# Designing a minibinder against VirK

The target was the VirK protein of Legionella israelensis.

Target sequence: MRRLVFSVFATLALSSVQADELTSFPQVANAVAKGKSIHFIFHLNQCTADYTLPRNVVSVKPNAVLLMGNSKITASDRHFTMDEPAYKGVPIYSYAKMNLDAEGHGSLRVDIMHAENYALITSHMFQCPFGKGMKVYS

Starting binder sequence: NDDELIKIEVEDKNGPIPVSMPIPRKYEDLVREFFDNIDDYESIDDARPIFEEAISDEDERASVLFNLRNAMDGVKYFRAQQ

Modelled complex:
């Protein structure tokens, strides 16, 4: 009499979920149309404005993304802080508005507003070419 | 933390306006002089030549001017509040 014991080894499949850079407008549009999360990374020194820009990196995962036809994506985000260095202790909203067109023209507008009444304190407008100053991940 | 911030107070009729800036402390006198003359400037671009003369490194100068613009706009906003 012999007992046969079969051990079942459960193989743990380690799946690594990593955001992929989207390098064309059709890739971004497809990700939006499928309901995927979109993450914007702005390298400000690779954008243009009326003044020379610092090496700051702006990272935004917007909670609202709109695909307009096959030609434009818009996205926005608003966040609250009291720790903005120039206005420390002042309740503010930072509103980010992002645009990307099918020709690769990317932009970022950042509005700093007083949280009580949405009064504008300062605004920044950056032109950020897709794939350079603006990178998109999903 | 706050230890790496230039902290100044800008004069105002309703009391001093505190301003904090992530700008290297070696520029504190330059930054203080900028705010002492803040009424001479419509925008940060009016002050750009002073900083181009004082700060030769383009990346460091751009960071300083960016942070000064944010602070300048904040000061002007708070001065306008009654």
């Amino acid at each position: 009499m012999r007992r046969l014991v079969f051990s079942v080894f459960a193989t743990l499949a380690l799946s690594s979920v990593q955001a992929d850079e989207l390098t064309s407008f059709p890739q971004v549009a497809n990700a939006v149309a499928k309901g995927k999360s979109i993450h914007f990374i702005f390298h400000l020194n690779q954008c243009t404005a009326d003044y020379t820009l610092p090496r700051n990196v702006v990272s935004v995962k917007p909670n609202a993304v709109l695909l307009m036809g096959n030609s434009k994506i818009t996205a926005s985000d608003r966040h609250f802080t009291m720790d903005e260095p120039a206005y420390k202790g002042v309740p503010i909203y930072s509103y980010a508005k992002m645009n990307l067109d099918a020709e690769g023209h990317g932009s970022l507008r950042v509005d700093i507003m007083h949280a009580e009444n949405y009064a504008l304190i300062t605004s920044h407008m950056f032109q950020c070419p897709f794939g350079k100053g603006m990178k998109v991940y999903s | 933390n706050d230890d790496e911030l230039i902290k100044i107070e800008v004069e105002d009729k309703n009391g001093p306006i505190p301003v904090s800036m992530p700008i290297p402390r070696k520029y504190e006198d330059l930054v203080r002089e900028f705010f002492d003359n803040i009424d001479d400037y419509e925008s940060i671009d009016d002050a750009r030549p002073i900083f181009e003369e004082a700060i030769s490194d383009e990346d460091e100068r751009a960071s300083v001017l960016f942070n000064l613009r944010n602070a300048m706009d904040g000061v002007k906003y708070f001065r306008a509040q009654q």

All structures and outcomes described here were predicted by a model, not measured in experiments.

## The third helix and its neighbours

The first candidate paired binder substitutions D36→E and N70→D, and predicted binding moved downward. D36, in helix 1, had no lasting target contact, whereas N70, in helix 3, had hydrogen-bonded to target Y87 and H124. Burying a charge there may have been costly, but the model could not place the variant reliably. The starting binder remained the working design.

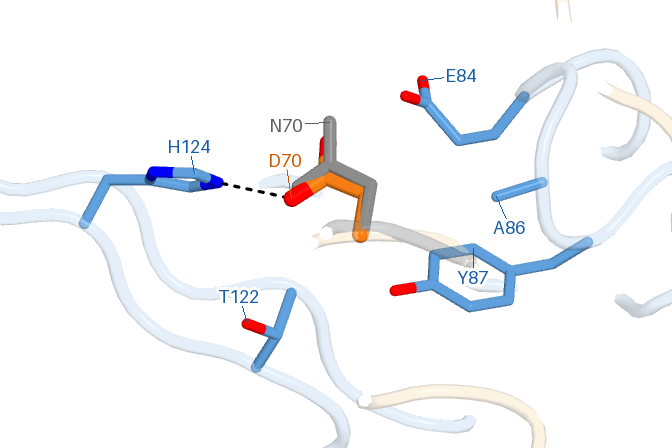
N70→D near target Y87 and H124, with the old side chain gray, the new one orange and target residues blue. Each close-up shows one of several predicted models, with close polar atoms joined by dashes; the description keeps to bonds found in a majority of the models.

The candidate with R69→T and G74→T was predicted to bind far less tightly. Binder R69 had lain against target Y51 and H124, hydrogen-bonding to both and to the S123 backbone; G74 had grazed Y87 and I121. No dependable pose emerged, but threonine probably lacked arginine's reach.

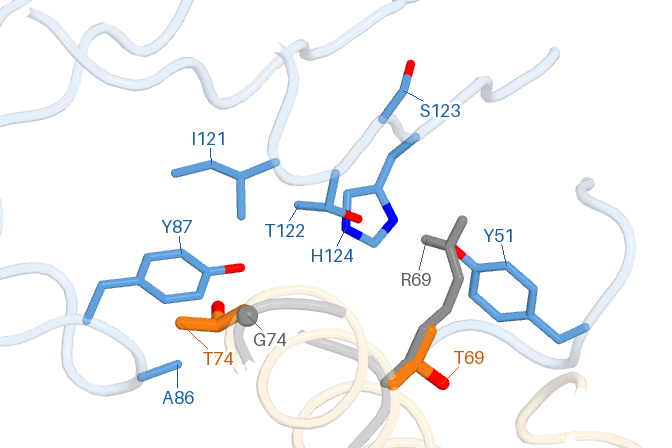
R69→T and G74→T overlaid on the earlier pose, near target Y51, Y87, I121 and H124.

Incorporating D45→W and D73→L sharply reduced predicted affinity and left the pose uncertain. Binder D45, in helix 2, had only brushed target D50 and Y51. D73 had rested against target T122 and hydrogen-bonded to it, which leucine's side chain cannot do, although the bulky tryptophan could also have been responsible.

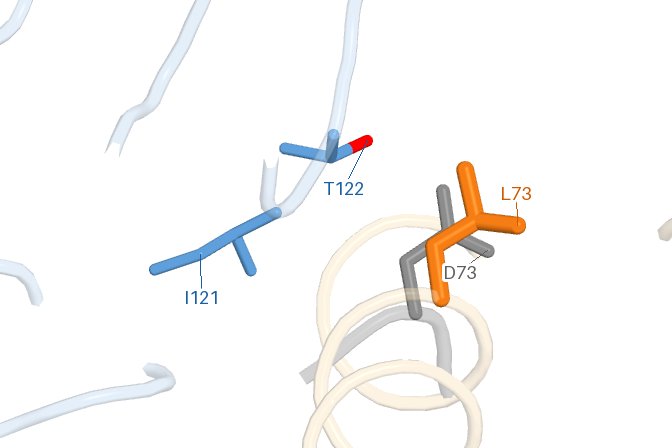
D73→L beside target I121 and T122.

S20→L with A62→S counted as a predicted loss for binding. Binder S20, in strand 2, had touched target P85 and bonded backbone to backbone with A86, while A62, in helix 3, had sat against T52. Without a reliable pose, crowding at the strand and added polarity on the helix both remained possible explanations.

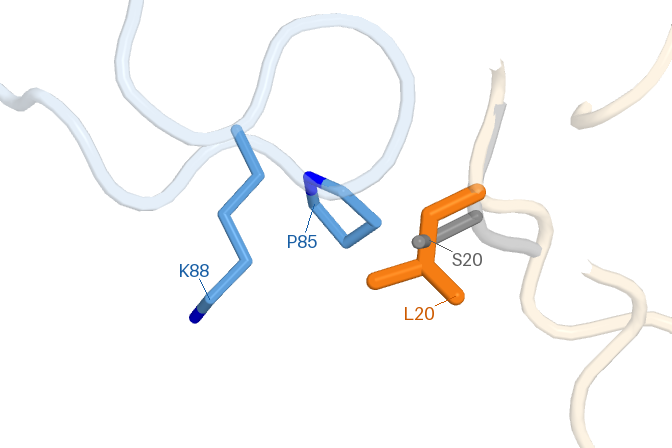
S20→L near target P85 and K88.

## The aromatic contacts of helix 3

With Y77→R alone, the binder was expected to bind much worse and had no trustworthy pose. Its tyrosine had covered target H114, A119 and I121. This largely nonpolar patch presumably suited a ring better than a flexible, charged side chain.

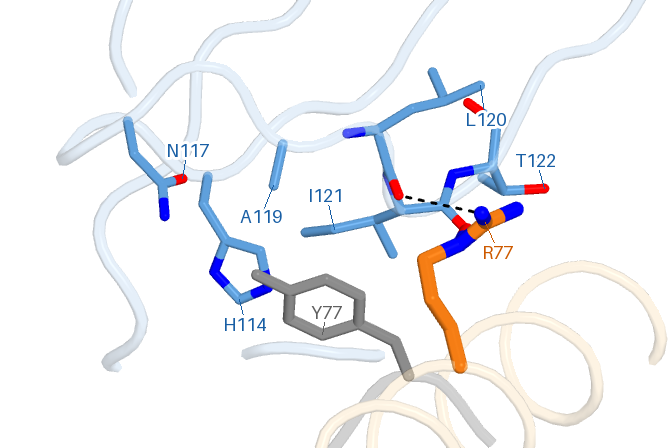
Y77→R near target H114, A119 and I121.

Introducing N70→D and Y77→F brought a steep decline in predicted binding, again without a dependable pose. Phenylalanine kept the ring that had met target H114, A119 and I121, while aspartate removed the hydrogen-bond donor from N70's side chain. N70→D had now appeared in two losing candidates, which cast suspicion on it without isolating it.

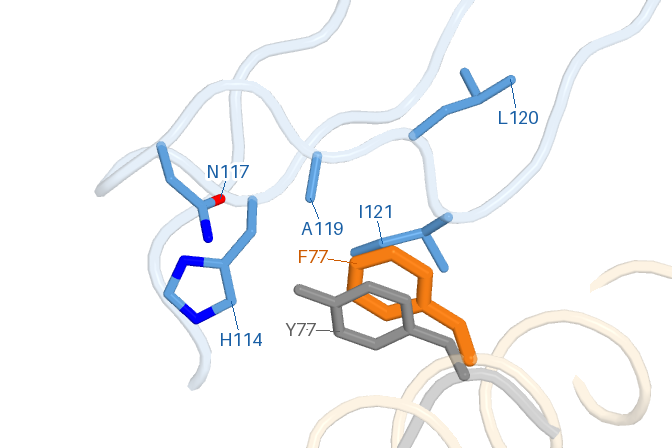
Y77→F overlaid on the earlier pose, near target H114, A119 and I121.

For F66→G with Y77→F, modelled binding moved far downward. Binder F66 had nestled among target Y51, P54, H124 and F126. The variant's placement was uncertain, but glycine would be expected to leave a cavity and weaken the helix, so the loss did not necessarily implicate F77.

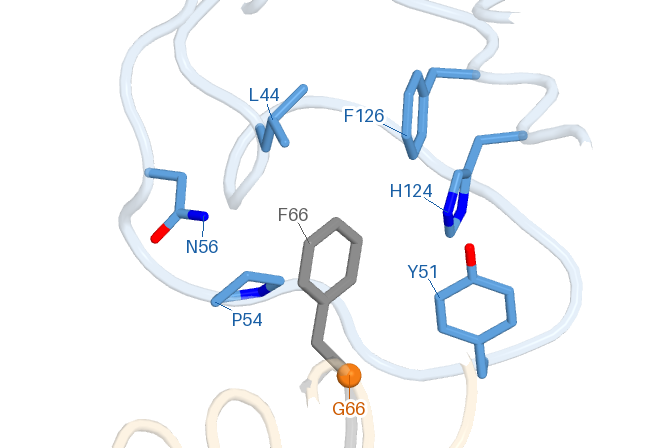
F66→G overlaid on the earlier pose, near target Y51, P54, H124 and F126.

## Along the length of helix 3

The A62→Q and N70→L candidate was predicted to bind less tightly and could not be placed with confidence. Glutamine put a longer polar group where binder A62 had met target T52. Leucine could not reproduce N70's side-chain bond to target H124, a plausible cost.

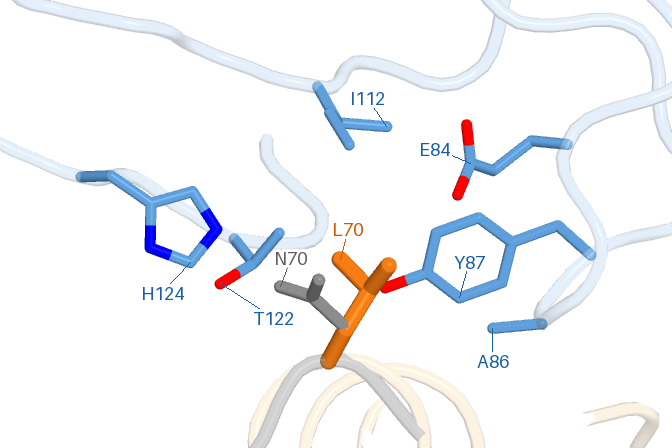
N70→L near target Y87, T122 and H124.

Incorporating D59→T and D73→S greatly reduced computed affinity. Binder D59 had formed a salt bridge with target R55, and D73 a hydrogen bond with T122. No reliable pose showed what survived, but both replacements were uncharged and shorter, and threonine could not supply the ion pair.

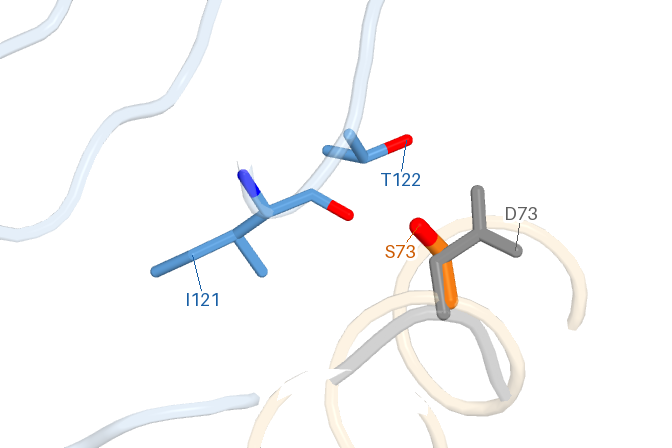
D73→S overlaid on the earlier pose, beside target I121 and T122.

## Strand 2 and the patch around target I121

P22→I with Y77→F was a large predicted win for binding and became the working design. Binder P22 had skimmed target P85, while I22 made no persistent contact. F77 kept target H114, A119 and I121 and added L120. Elsewhere, binder P18 reached V90 and S20 gained a hydrogen bond to the P85 backbone, although F78 lost Y87.

Dropping the hydroxyl may have suited the nonpolar patch, and replacing proline may have let the strand settle. Neither substitution was tested alone, but F77's earlier losses now seemed more attributable to its partners.

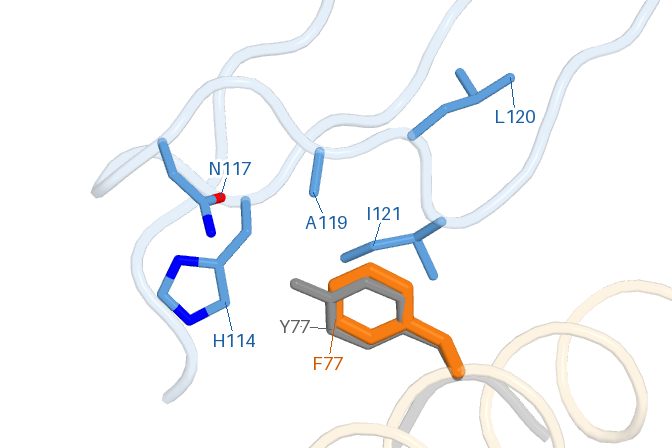
Y77→F near target H114, A119, L120 and I121.

With R69→W and F77→I in place, the binder was expected to bind much worse than this new working design, and its pose changed. W69 left target Y51 and H124 for H79, T81, D83 and E84, while I77 merely grazed F80. Altering both contact points apparently undid the original fit.

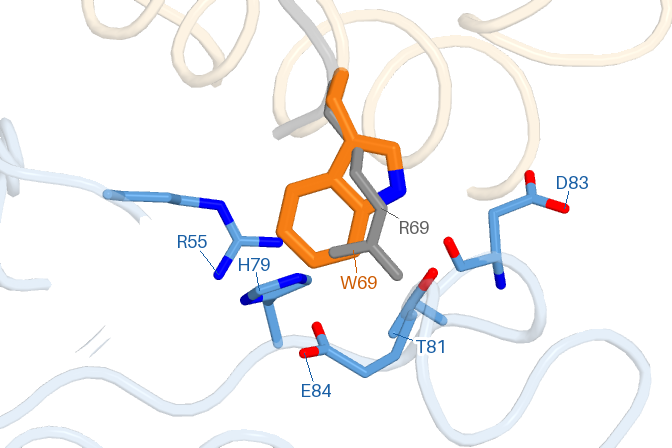
R69→W near target H79, T81, D83 and E84, with the old binder overlaid on the new pose.

Introducing N70→V and F78→R produced a large drop in predicted binding. Binder V70 lost the bonds to target Y87 and H124, only brushing E84 and A86. R78 traded nonpolar contact with V90 for a hydrogen bond to the K88 backbone. Binder S20's backbone bond shifted from A86 to P85, and binder K7 came near the like-charged target K88. The new bonds apparently did not repay these costs.

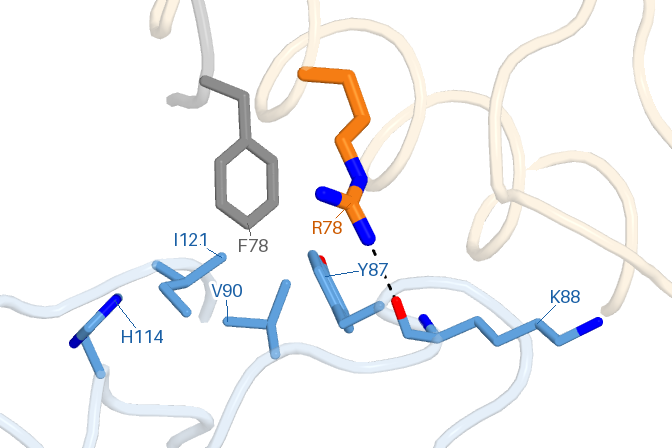
F78→R near target Y87, K88 and V90.

Under R48→Y and F77→R, modelled binding moved far downward, leaving no credible pose. Binder R48, in helix 2, had only lightly touched target Y51 and T52. F77 had covered the patch around I121, making it the likelier source of the loss, since arginine alone had already fared badly there.

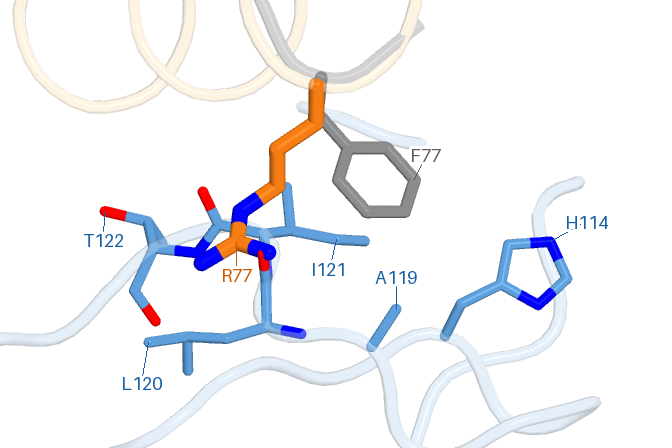
F77→R overlaid on the earlier pose, near target H114, A119, L120 and I121.

The S20→V and D73→Q candidate was predicted to bind far less tightly. Binder V20 touched target K88 but lost the bonds to P85 and A86; Q73 still touched T122 but no longer hydrogen-bonded to it. Binder P18, A62 and F66 also lost contacts, suggesting that the polar bonds had helped seat the wider interface.

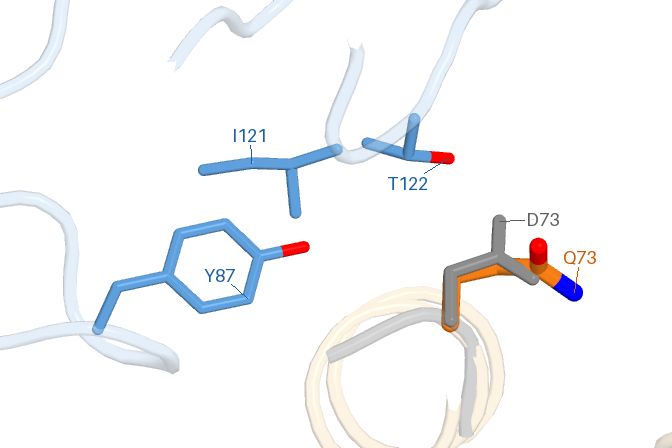
D73→Q near target Y87, I121 and T122.

## Around target V90 and Y51

R48→A with R48's distant partner substitution, F78→L, was a predicted loser for binding. Binder A48 lost its light contact with the target, and L78 only grazed V90, where phenylalanine had sat firmly. R69's hydrogen bonds also disappeared. The smaller side chains may have loosened the fit at both sites.

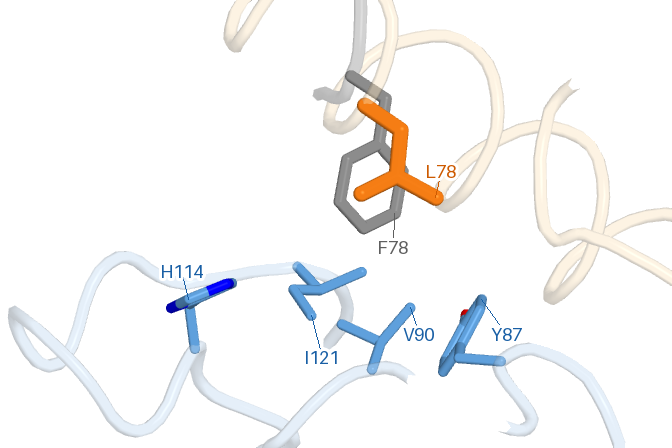
F78→L near target Y87, V90 and I121.

With R69→K and M72→F, the binder was expected to bind better, and this candidate became the working design. Binder K69 still lay against target Y51 and H124, though without arginine's hydrogen bonds. Neither M72 nor F72 made a lasting target contact. The contacts did not explain the gain, but they suggested that those bonds were dispensable.

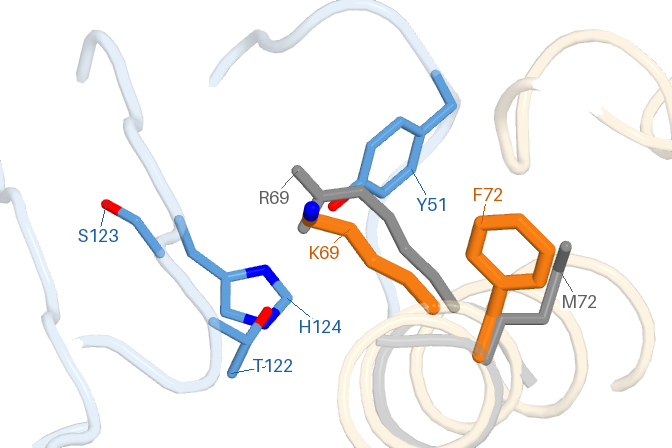
R69→K and M72→F, with target Y51, S123 and H124.

Introducing A62→L improved predicted binding, and the substitution was carried forward. Like alanine in the working design, leucine touched target T52 and P54. Binder F66 gave up P54 and F126, but helix 2 engaged: I44 met target Y51, D45 hydrogen-bonded to it, and R48 bonded to the D50 backbone. The larger nonpolar side chain probably adjusted how the helices sat against this loop.

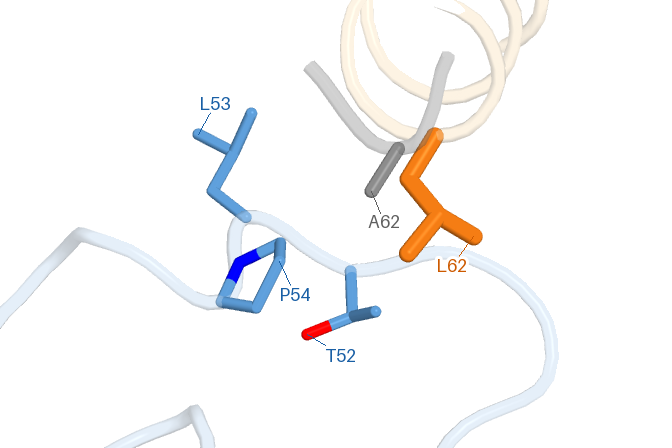
A62→L beside target T52, L53 and P54.

## What VirK wants from a binder

The best design carried P22→I, A62→L, R69→K, M72→F and Y77→F. It had a confidently modelled interface and was predicted to bind far better than the start.

Final binder sequence: NDDELIKIEVEDKNGPIPVSMIIPRKYEDLVREFFDNIDDYESIDDARPIFEEAISDEDERLSVLFNLKNAFDGVKFFRAQQ

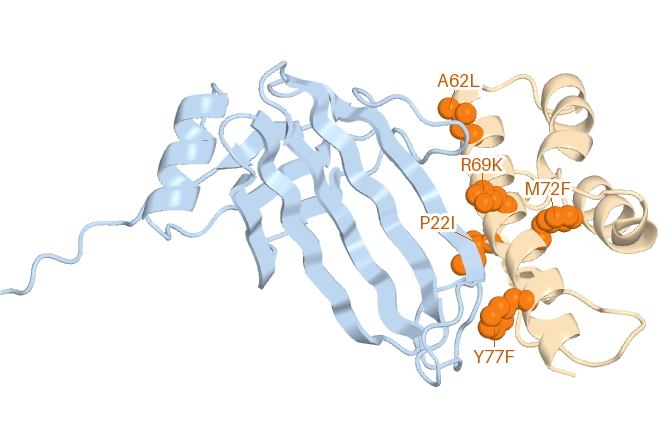
The final complex, with the target pale blue, the binder pale orange and side chains that differ from the start as orange spheres.

The predictions favored helix 3 as the main binding surface, with aromatic rings at binder F66 against target Y51 and H124, F77 on the H114, A119, L120 and I121 patch, and F78 against Y87 and V90. They preferred leucine to alanine at binder position 62, and a long, flexible, positive side chain at 69.

They also favored keeping the binder's polar contacts: D59 with target R55, N70 with Y87 and H124, D73 with T122, and the small S20 alongside P85 and A86. Helix 2 added support around target Y51.

The clearest thing to avoid was arginine at binder position 77. Candidates that removed the rings at 66 or 78, or replaced S20, D59, N70 or D73, also lost predicted affinity, but each carried a second substitution, so those warnings were less certain.